# A helical minibinder against Pseudomonas transketolase

The target is transketolase from Pseudomonas, and the chain shown may be one domain of it.

Target sequence: MHAISQSAIWVKEPLADTGVVIVTSAALPKYLIDKLHMEIDDWDQVAYLVVQQSRAFMLDWLQFGANPIDTAPATTCRASQLLRGVSKGCFLLDVEVSPIPRLTWLGSVCGHPLRVLKLEDAASHAAIDKQVEEILSVTRTLVKSGLQERCFI

The site includes a target helix bearing R55, M58, L59, W61 and L62, another bearing T104, W105 and S108, the neighbouring loops, and a strand at L114 and R115. The binder has 63 residues and meets this surface with two helices.

Starting binder: MKKKKKKILIEIILLAMTAINNHYQQERALAKTKGERRKLRRKLEKEERKKAQQLVKAEEKIQ

Here is the predicted structure of the unmutated complex.
Amino acid sequence: MHAISQSAIWVKEPLADTGVVIVTSAALPKYLIDKLHMEIDDWDQVAYLVVQQSRAFMLDWLQFGANPIDTAPATTCRASQLLRGVSKGCFLLDVEVSPIPRLTWLGSVCGHPLRVLKLEDAASHAAIDKQVEEILSVTRTLVKSGLQERCFI
Amino acid sequence: MKKKKKKILIEIILLAMTAINNHYQQERALAKTKGERRKLRRKLEKEERKKAQQLVKAEEKIQ
């Protein structure tokens, strides 16, 4: 059960309507991850990717060539496998608590636009609730931005 | 002493990767064609892979 497929997993899988993929490390508080999942579970425009093993996830990308075009050979890295079916206009929202973001390389894998939201360390459920609301607010903005671009109006 | 220098090196590499991504996102917003975006993405990927390899080596030396 130590397969590379465990290095990052969909908590909520993308759909045709997905406009934002939220990405968090599993190292974030479980309460935050669970609450965020609950808040976006019925939101068709939002998918949620949790990175279980950030180092293994990045090493896999470095080990296999990033050839993430739609006609690329089937042998690709885990990051490419996860992102290749996600609409190219979809934003990746990288939510990080660490002092310096560690997942920004995801923006180069398939060419998705990437935004970073940096959160402070939080010790209480009330502070985490506020952080989840901040994530949802940014997500709403990005969903609206993607829809406007696709409509060309 | 050497652990502090290695932690600083790791932080510098991570900041460089963040800066590369920020520059790419700015340039991507200005790109007018899919071809321009593809060229920008390939350039970004090359730069990020180089920094990511440096990061991996720096972290291995902590072990």
């Amino acid at each position: 059960m130590h397969a590379i497929s465990q290095s990052a997993i969909w908590v909520k899988e993308p759909l045709a309507d997905t406009g934002v993929v939220i990405v968090t490390s599993a190292a974030l508080p479980k309460y935050l991850i669970d609450k965020l999942h609950m808040e976006i579970d019925d939101w068709d425009q939002v998918a949620y990717l949790v990175v279980q093993q950030s180092r293994a996830f990045m090493l896999d990308w470095l080990q296999f060539g990033a050839n993430p075009i739609d006609t690329a050979p089937a042998t690709t890295c885990r990051a490419s496998q996860l992102l290749r079916g996600v609409s190219k206009g979809c934003f990746l929202l990288d939510v990080e608590v660490s002092p310096i973001p560690r997942l920004t390389w995801l923006g180069s894998v398939c060419g998705h636009p990437l935004r970073v939201l940096k959160l402070e360390d939080a010790a209480s459920h009330a502070a985490i609730d506020k952080q989840v609301e901040e994530i949802l607010s940014v997500t709403r903005t990005l969903v609206k931005s993607g829809l406007q671009e696709r409509c060309f109006i | 002493m050497k652990k502090k220098k290695k932690k600083i090196l790791i932080e510098i590499i991570l900041l460089a990767m963040t800066a590369i991504n920020n520059h790419y996102q700015q340039e991507r917003a200005l790109a007018k064609t899919k071809g321009e975006r593809r060229k920008l993405r390939r350039k970004l990927e090359k730069e990020e892979r180089k920094k990511a390899q440096q990061l991996v080596k720096a972290e291995e030396k902590i072990q």

None of these binders has been made or assayed, so all structures and binding effects are predictions. Each mutant is built on and compared with the reference, the best design so far.

## Helix 1 beside target I100 and W105

After L to E at position 14, the interface with the target is plausibly far less stable. Binder L14 lies against target I100 and R102, whereas the mutant cannot be placed reliably. Glutamate might seem a natural partner for the arginine, but the result suggests that nonpolar packing matters more here. L14 stays.

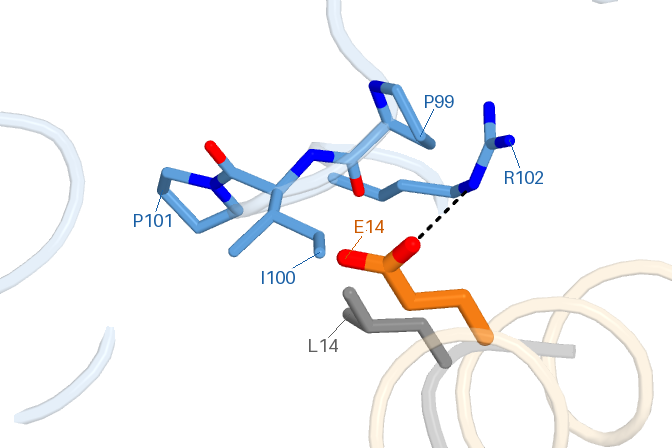
L to E at binder position 14, with the old side chain gray, the new one orange, and target P99, I100, P101 and R102 blue. Throughout, dashed lines are the polar contacts of just the one model drawn; the text counts only contacts that most of the models share.

Applied to this binder, E to D at position 11 is predicted to be neutral for binding. Both side chains rest on target I100, so an acid shorter by one methylene apparently serves as well. The reference keeps E11.

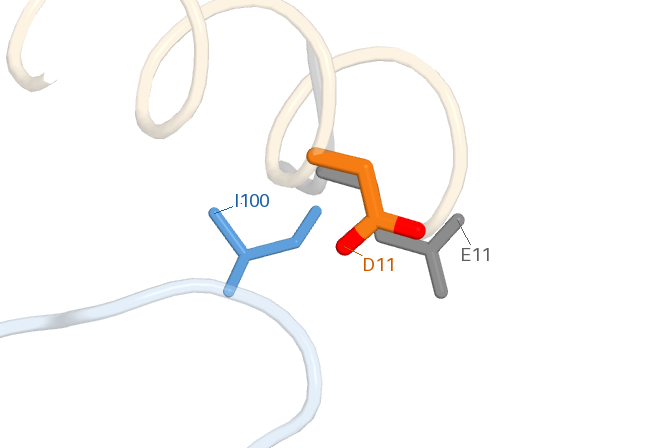
E to D at binder position 11, beside target I100.

With M to Q at position 17, the binder is expected to bind much less readily. Binder M17 packs against target W105, and the mutant has no dependable bound arrangement. Glutamine is similar in length, but its amide probably suits the indole ring less well than methionine's thioether does. M17 stays.

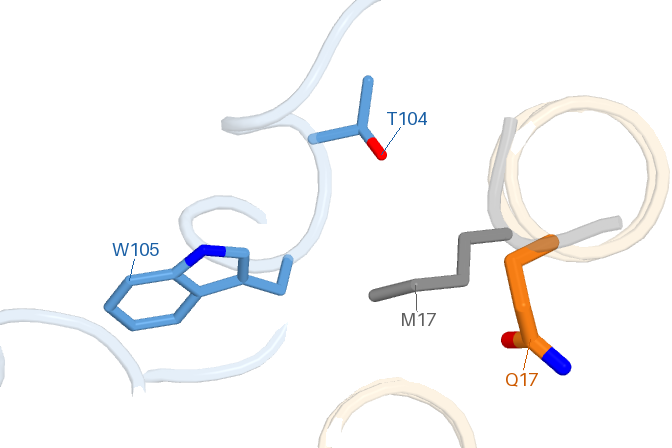
M to Q at binder position 17, overlaid on the reference pose near target T104 and W105.

Under E to L at position 11, the modelled interface becomes weaker. Leucine still touches target I100. On helix 2, binder E45 replaces L44 against target S108, and binder E48 reaches target W61. These shifts do not clearly explain the loss, though the tolerance of aspartate suggests a preference for an acidic or polar residue. The mutation is dropped.

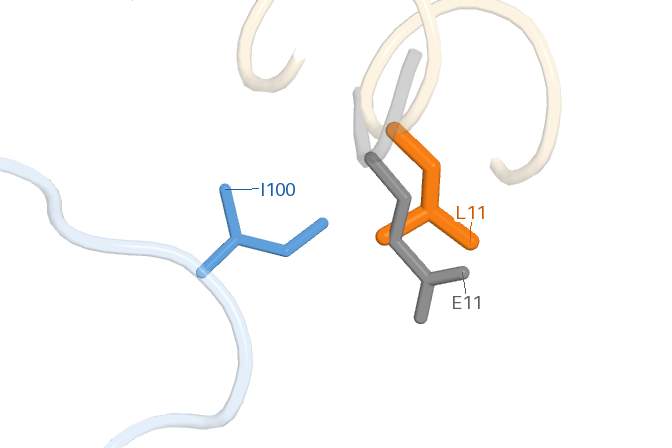
E to L at binder position 11, beside target I100.

## Helix 2 along the target helices

The interface is plausibly far less stable after E to D at position 45, L to K at position 55 and E to D at position 60 together. In the reference, binder E45 grazes target W61 and S108, binder L55 covers target M58, and binder E60 forms a salt bridge with target R55. The mutant has no reliable placement. A charge beside the methionine or a shortened salt bridge could be costly, but the effects cannot be separated. None of these mutations is kept.

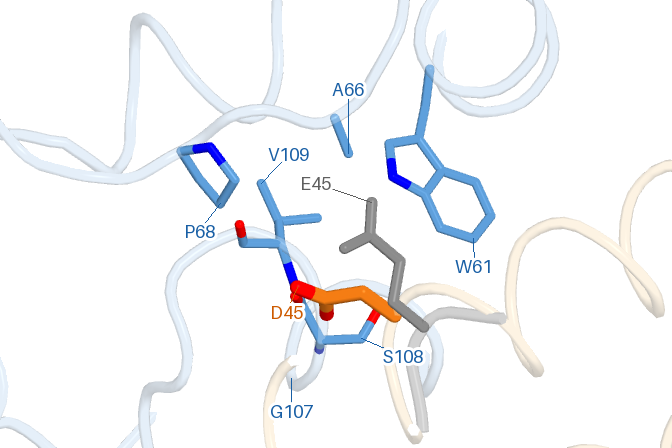
E to D at binder position 45, overlaid on the reference pose near target W61, A66, P68 and S108.

E to H at position 45 is predicted to leave binding about the same. Where glutamate only brushes the target, histidine packs against target W61, A66 and S108 and hydrogen bonds to the G65 backbone. Binder R28 also gains a salt bridge to target E149, and binder K34 meets target F152 and I153. The added contacts bring no clear advantage, and the reference is unchanged.

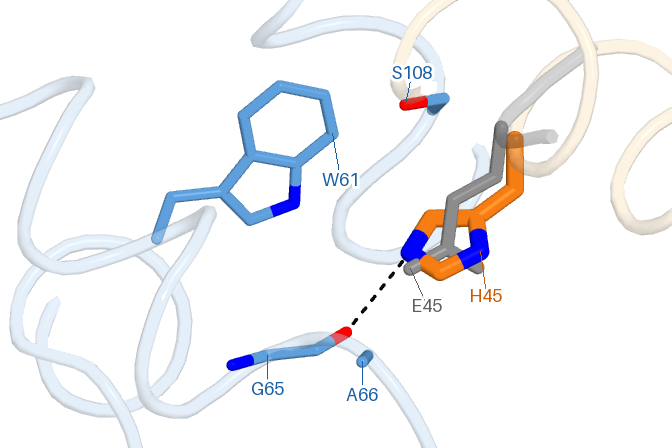
E to H at binder position 45, with target W61, G65, A66 and S108.

Carrying E to Q at position 59, the binder is expected to engage the target much less readily. Binder E59 forms salt bridges with target R55 and R102, linking separate stretches of the site. Glutamine keeps the shape without the charge, and the bound pose becomes uncertain, which points to the charge as the important feature. E59 stays.

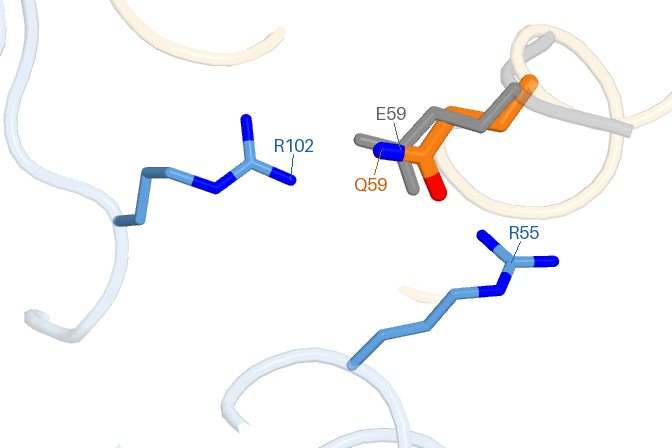
E to Q at binder position 59, overlaid on the reference pose with target R55 and R102.

Under E to S at position 48, the computed interface becomes neither stronger nor weaker. Binder E48 lies on target W105 and hydrogen bonds to target S108, while serine only skims target W61 and S108. Binder T18 replaces N21 against target T104, and binder R49 and Q53 leave target L62. Glutamate therefore seems to contribute little overall, although it remains in the reference.

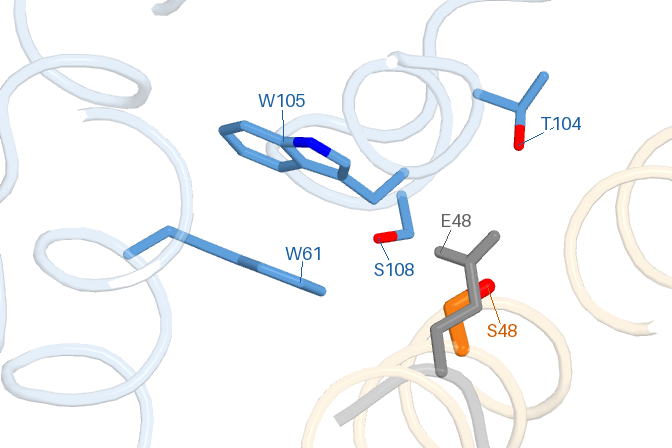
E to S at binder position 48, with target W61, T104, W105 and S108.

## Both helices across the middle of the site

After T to A at position 18, the interface is plausibly as stable as before. This helix 1 threonine only grazes target I100, P101 and T104, and alanine stays marginally in touch with the latter two. Some contacts elsewhere lapse, including binder E48 with target W105, at no evident cost. The position appears peripheral, and T18 is retained.

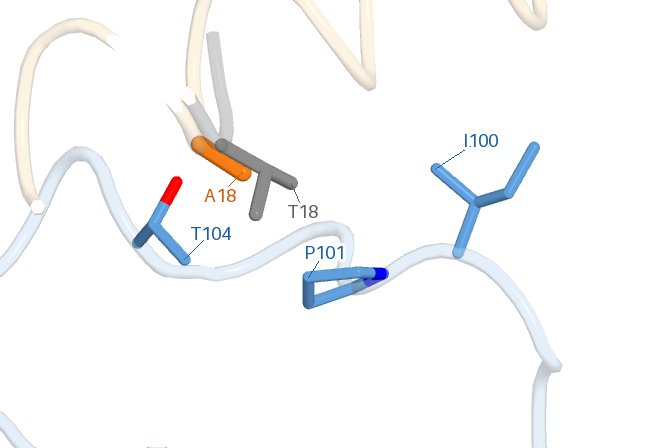
T to A at binder position 18, with target I100, P101 and T104.

Applied to this binder, L to Y at position 44 is predicted to be beneficial for binding. The helix 2 leucine touches target S108, yet tyrosine makes no persistent target contact. Instead, binder Y24 and E45 settle against S108, while binder Q25 loses its hydrogen bond to target R115. The benefit may be indirect, perhaps through how the helices sit together. Y44 enters the reference.

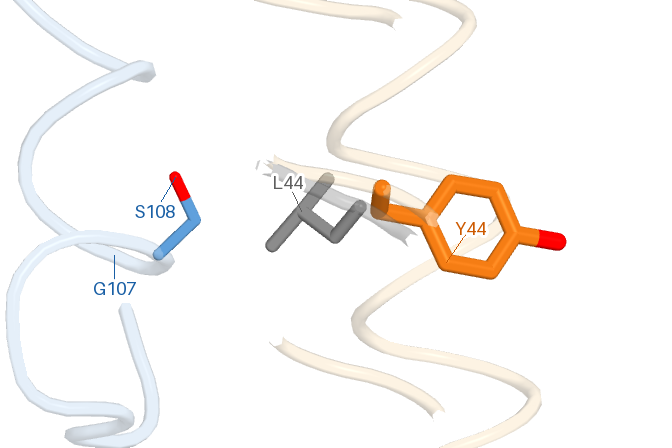
L to Y at binder position 44, near target G107 and S108.

With N to K at position 21, the binder is expected to bind far less readily. The lysine on helix 1 keeps asparagine's contact with target T104 and adds a hydrogen bond to target S108. However, binder Y24 leaves S108, and binder Q25 loses its packing with target P113 and L114. The longer, charged side chain may displace its neighbours from the surface. N21 stays.

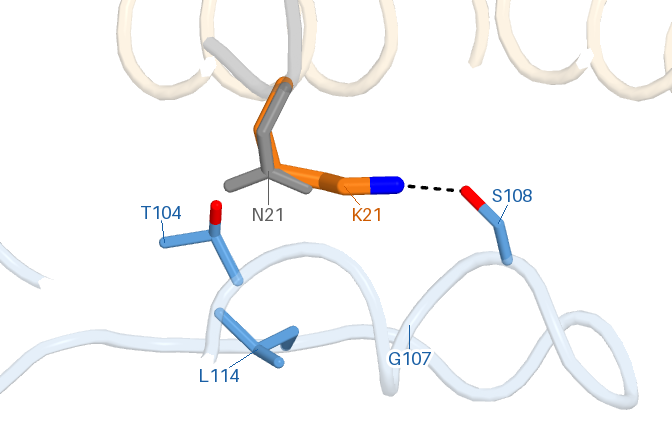
N to K at binder position 21, with target T104, G107, S108 and L114.

Under V to P at position 56, the modelled interface becomes much weaker. Valine sits against target L59, while proline scarcely reaches target R55 and L59. Binder Y24 and Q53 lose target S108 and L62 respectively, and binder E59 loses its salt bridge to target R102. Proline lacks a backbone NH and probably distorts helix 2. V56 stays.

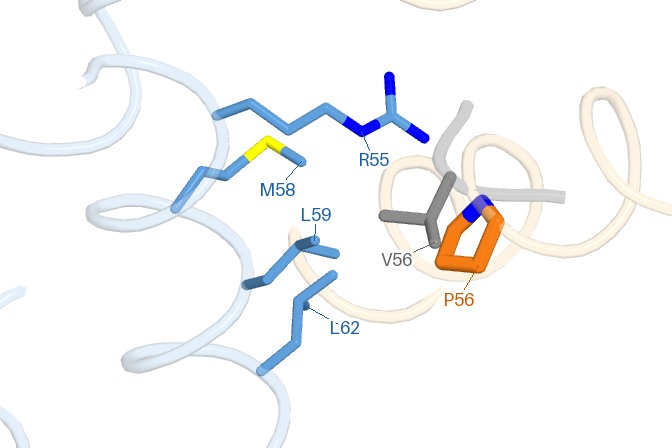
V to P at binder position 56, with target R55, M58, L59 and L62.

The interface is plausibly more stable after E to M at position 48. Methionine gives up the hydrogen bond to target S108 but packs against target W61 as well as W105. Since serine merely matches glutamate, the gain likely reflects nonpolar contact with the tryptophans more than removal of the charge. Elsewhere, binder R28 pairs with target E149, binder K34 reaches target F152 and I153, and binder Y24 leaves target S108. M48 is carried forward.

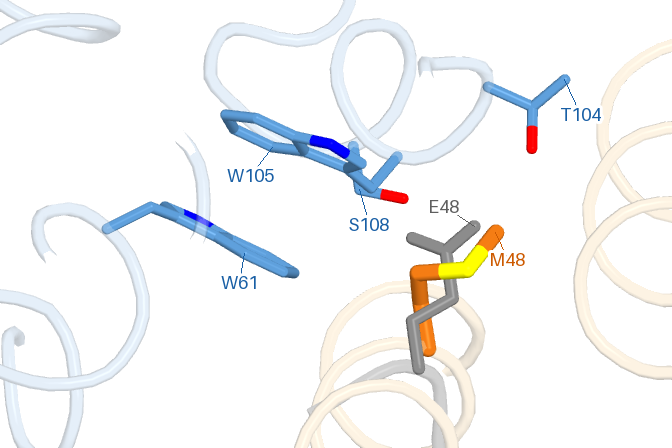
E to M at binder position 48, with target W61, T104, W105 and S108.

## Around target S108 and the adjoining loop and strand

E to A at position 45 is predicted to benefit binding. Glutamate rests on target S108 in the reference, and alanine hardly touches it. Binder N21 gains packing and a backbone hydrogen bond at target L114, and binder Y24 meets target G111, although binder Q25, R28 and K34 each give up some contact. Removing a polar group may let the binder seat more favorably. A45 joins the reference.

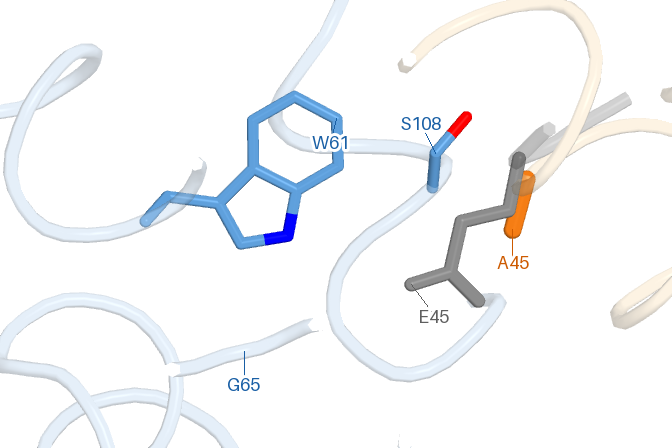
E to A at binder position 45, with target W61, G65 and S108.

Given A to N at position 45, the binder is expected to bind much less readily. Asparagine turns alanine's faint contact into a hydrogen bond with the target S108 backbone, and binder R28 and R41 gain bonds to the backbone of target G111 and V109 respectively. These contacts do not explain the loss. One possibility, consistent with glutamate and histidine, is that polar groups here pay more to shed water than they recover. A45 stays.

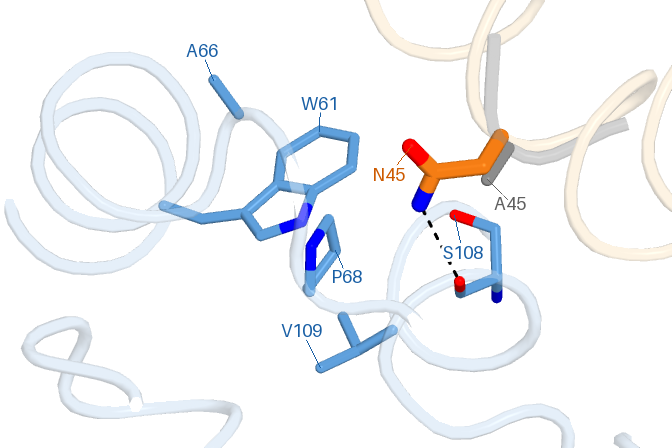
A to N at binder position 45, with target W61, A66, P68, S108 and V109.

Under E to D at position 11, R to W at position 41 and A to V at position 52 together, the computed interface becomes stronger. Binder D11 keeps the contact with target I100. On helix 2, tryptophan retains arginine's packing with target C110 and G111, spreads across target P68, I69, S108 and V109, and hydrogen bonds to the S108 backbone. Valine adds target W61 and W105 to alanine's contacts with target M58 and L62. Fuller nonpolar packing is a likely cause, but no single mutation can be credited. All three are carried forward.

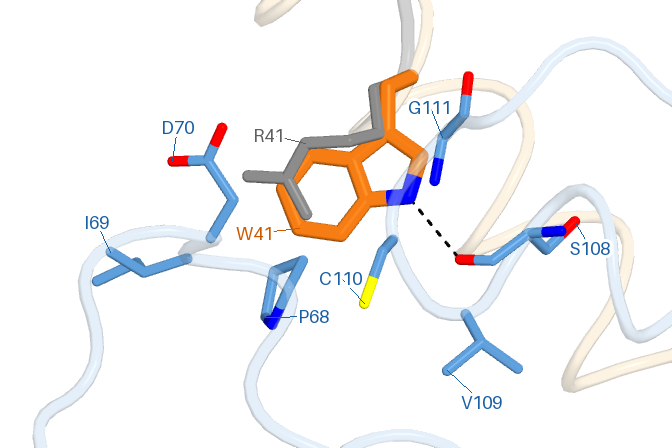
R to W at binder position 41, with target P68, I69, S108, V109, C110 and G111.

After Q to N at position 25, the interface is plausibly as stable as before. The shorter amide on helix 1 still touches target P113 and bonds to the target L114 backbone, but loses the packing with L114 and the hydrogen bond to target R115. In possible compensation, binder N21 regains target T104 and binder R42 forms a salt bridge with target D70. The reference keeps Q25.

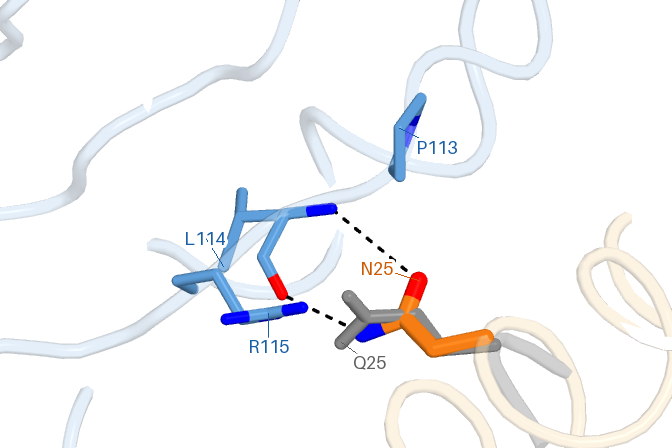
Q to N at binder position 25, with target P113, L114 and R115.

## The whole interface

The best design differs from the start by D11, W41, Y44, A45, M48 and V52. It is predicted to bind far better, and its interface is modelled with confidence.

Final binder: MKKKKKKILIDIILLAMTAINNHYQQERALAKTKGERRKLWRKYAKEMRKKVQQLVKAEEKIQ

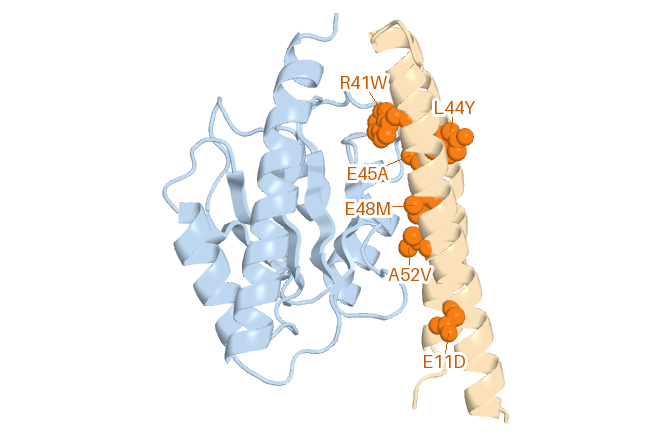
The final complex, with the target pale blue, the binder pale orange, and side chains that differ from the start as orange spheres.

The predictions favor a nonpolar core. On helix 1, that means leucine at position 14 against target I100 and R102, and methionine at 17 against target W105. On helix 2, it means methionine at 48 against target W61 and W105, and valine at 56 against target L59. Tryptophan at 41 and valine at 52 extend this packing, with support only as part of a combination. The evidence for leucine at 55 likewise comes from a combined mutant.

Around the core, the predictions favor glutamate at binder position 59 to bridge target R55 and R102, and amides at 21 and 25 that reach the target L114 backbone. Alanine suits position 45, either acid suits 11, and tyrosine at 44 seems to help indirectly. They argue against glutamate at 14, glutamine at 17 or 59, leucine at 11, lysine at 21, asparagine at 45 and proline at 56. An added hydrogen bond alone is a poor guide to predicted binding at this site.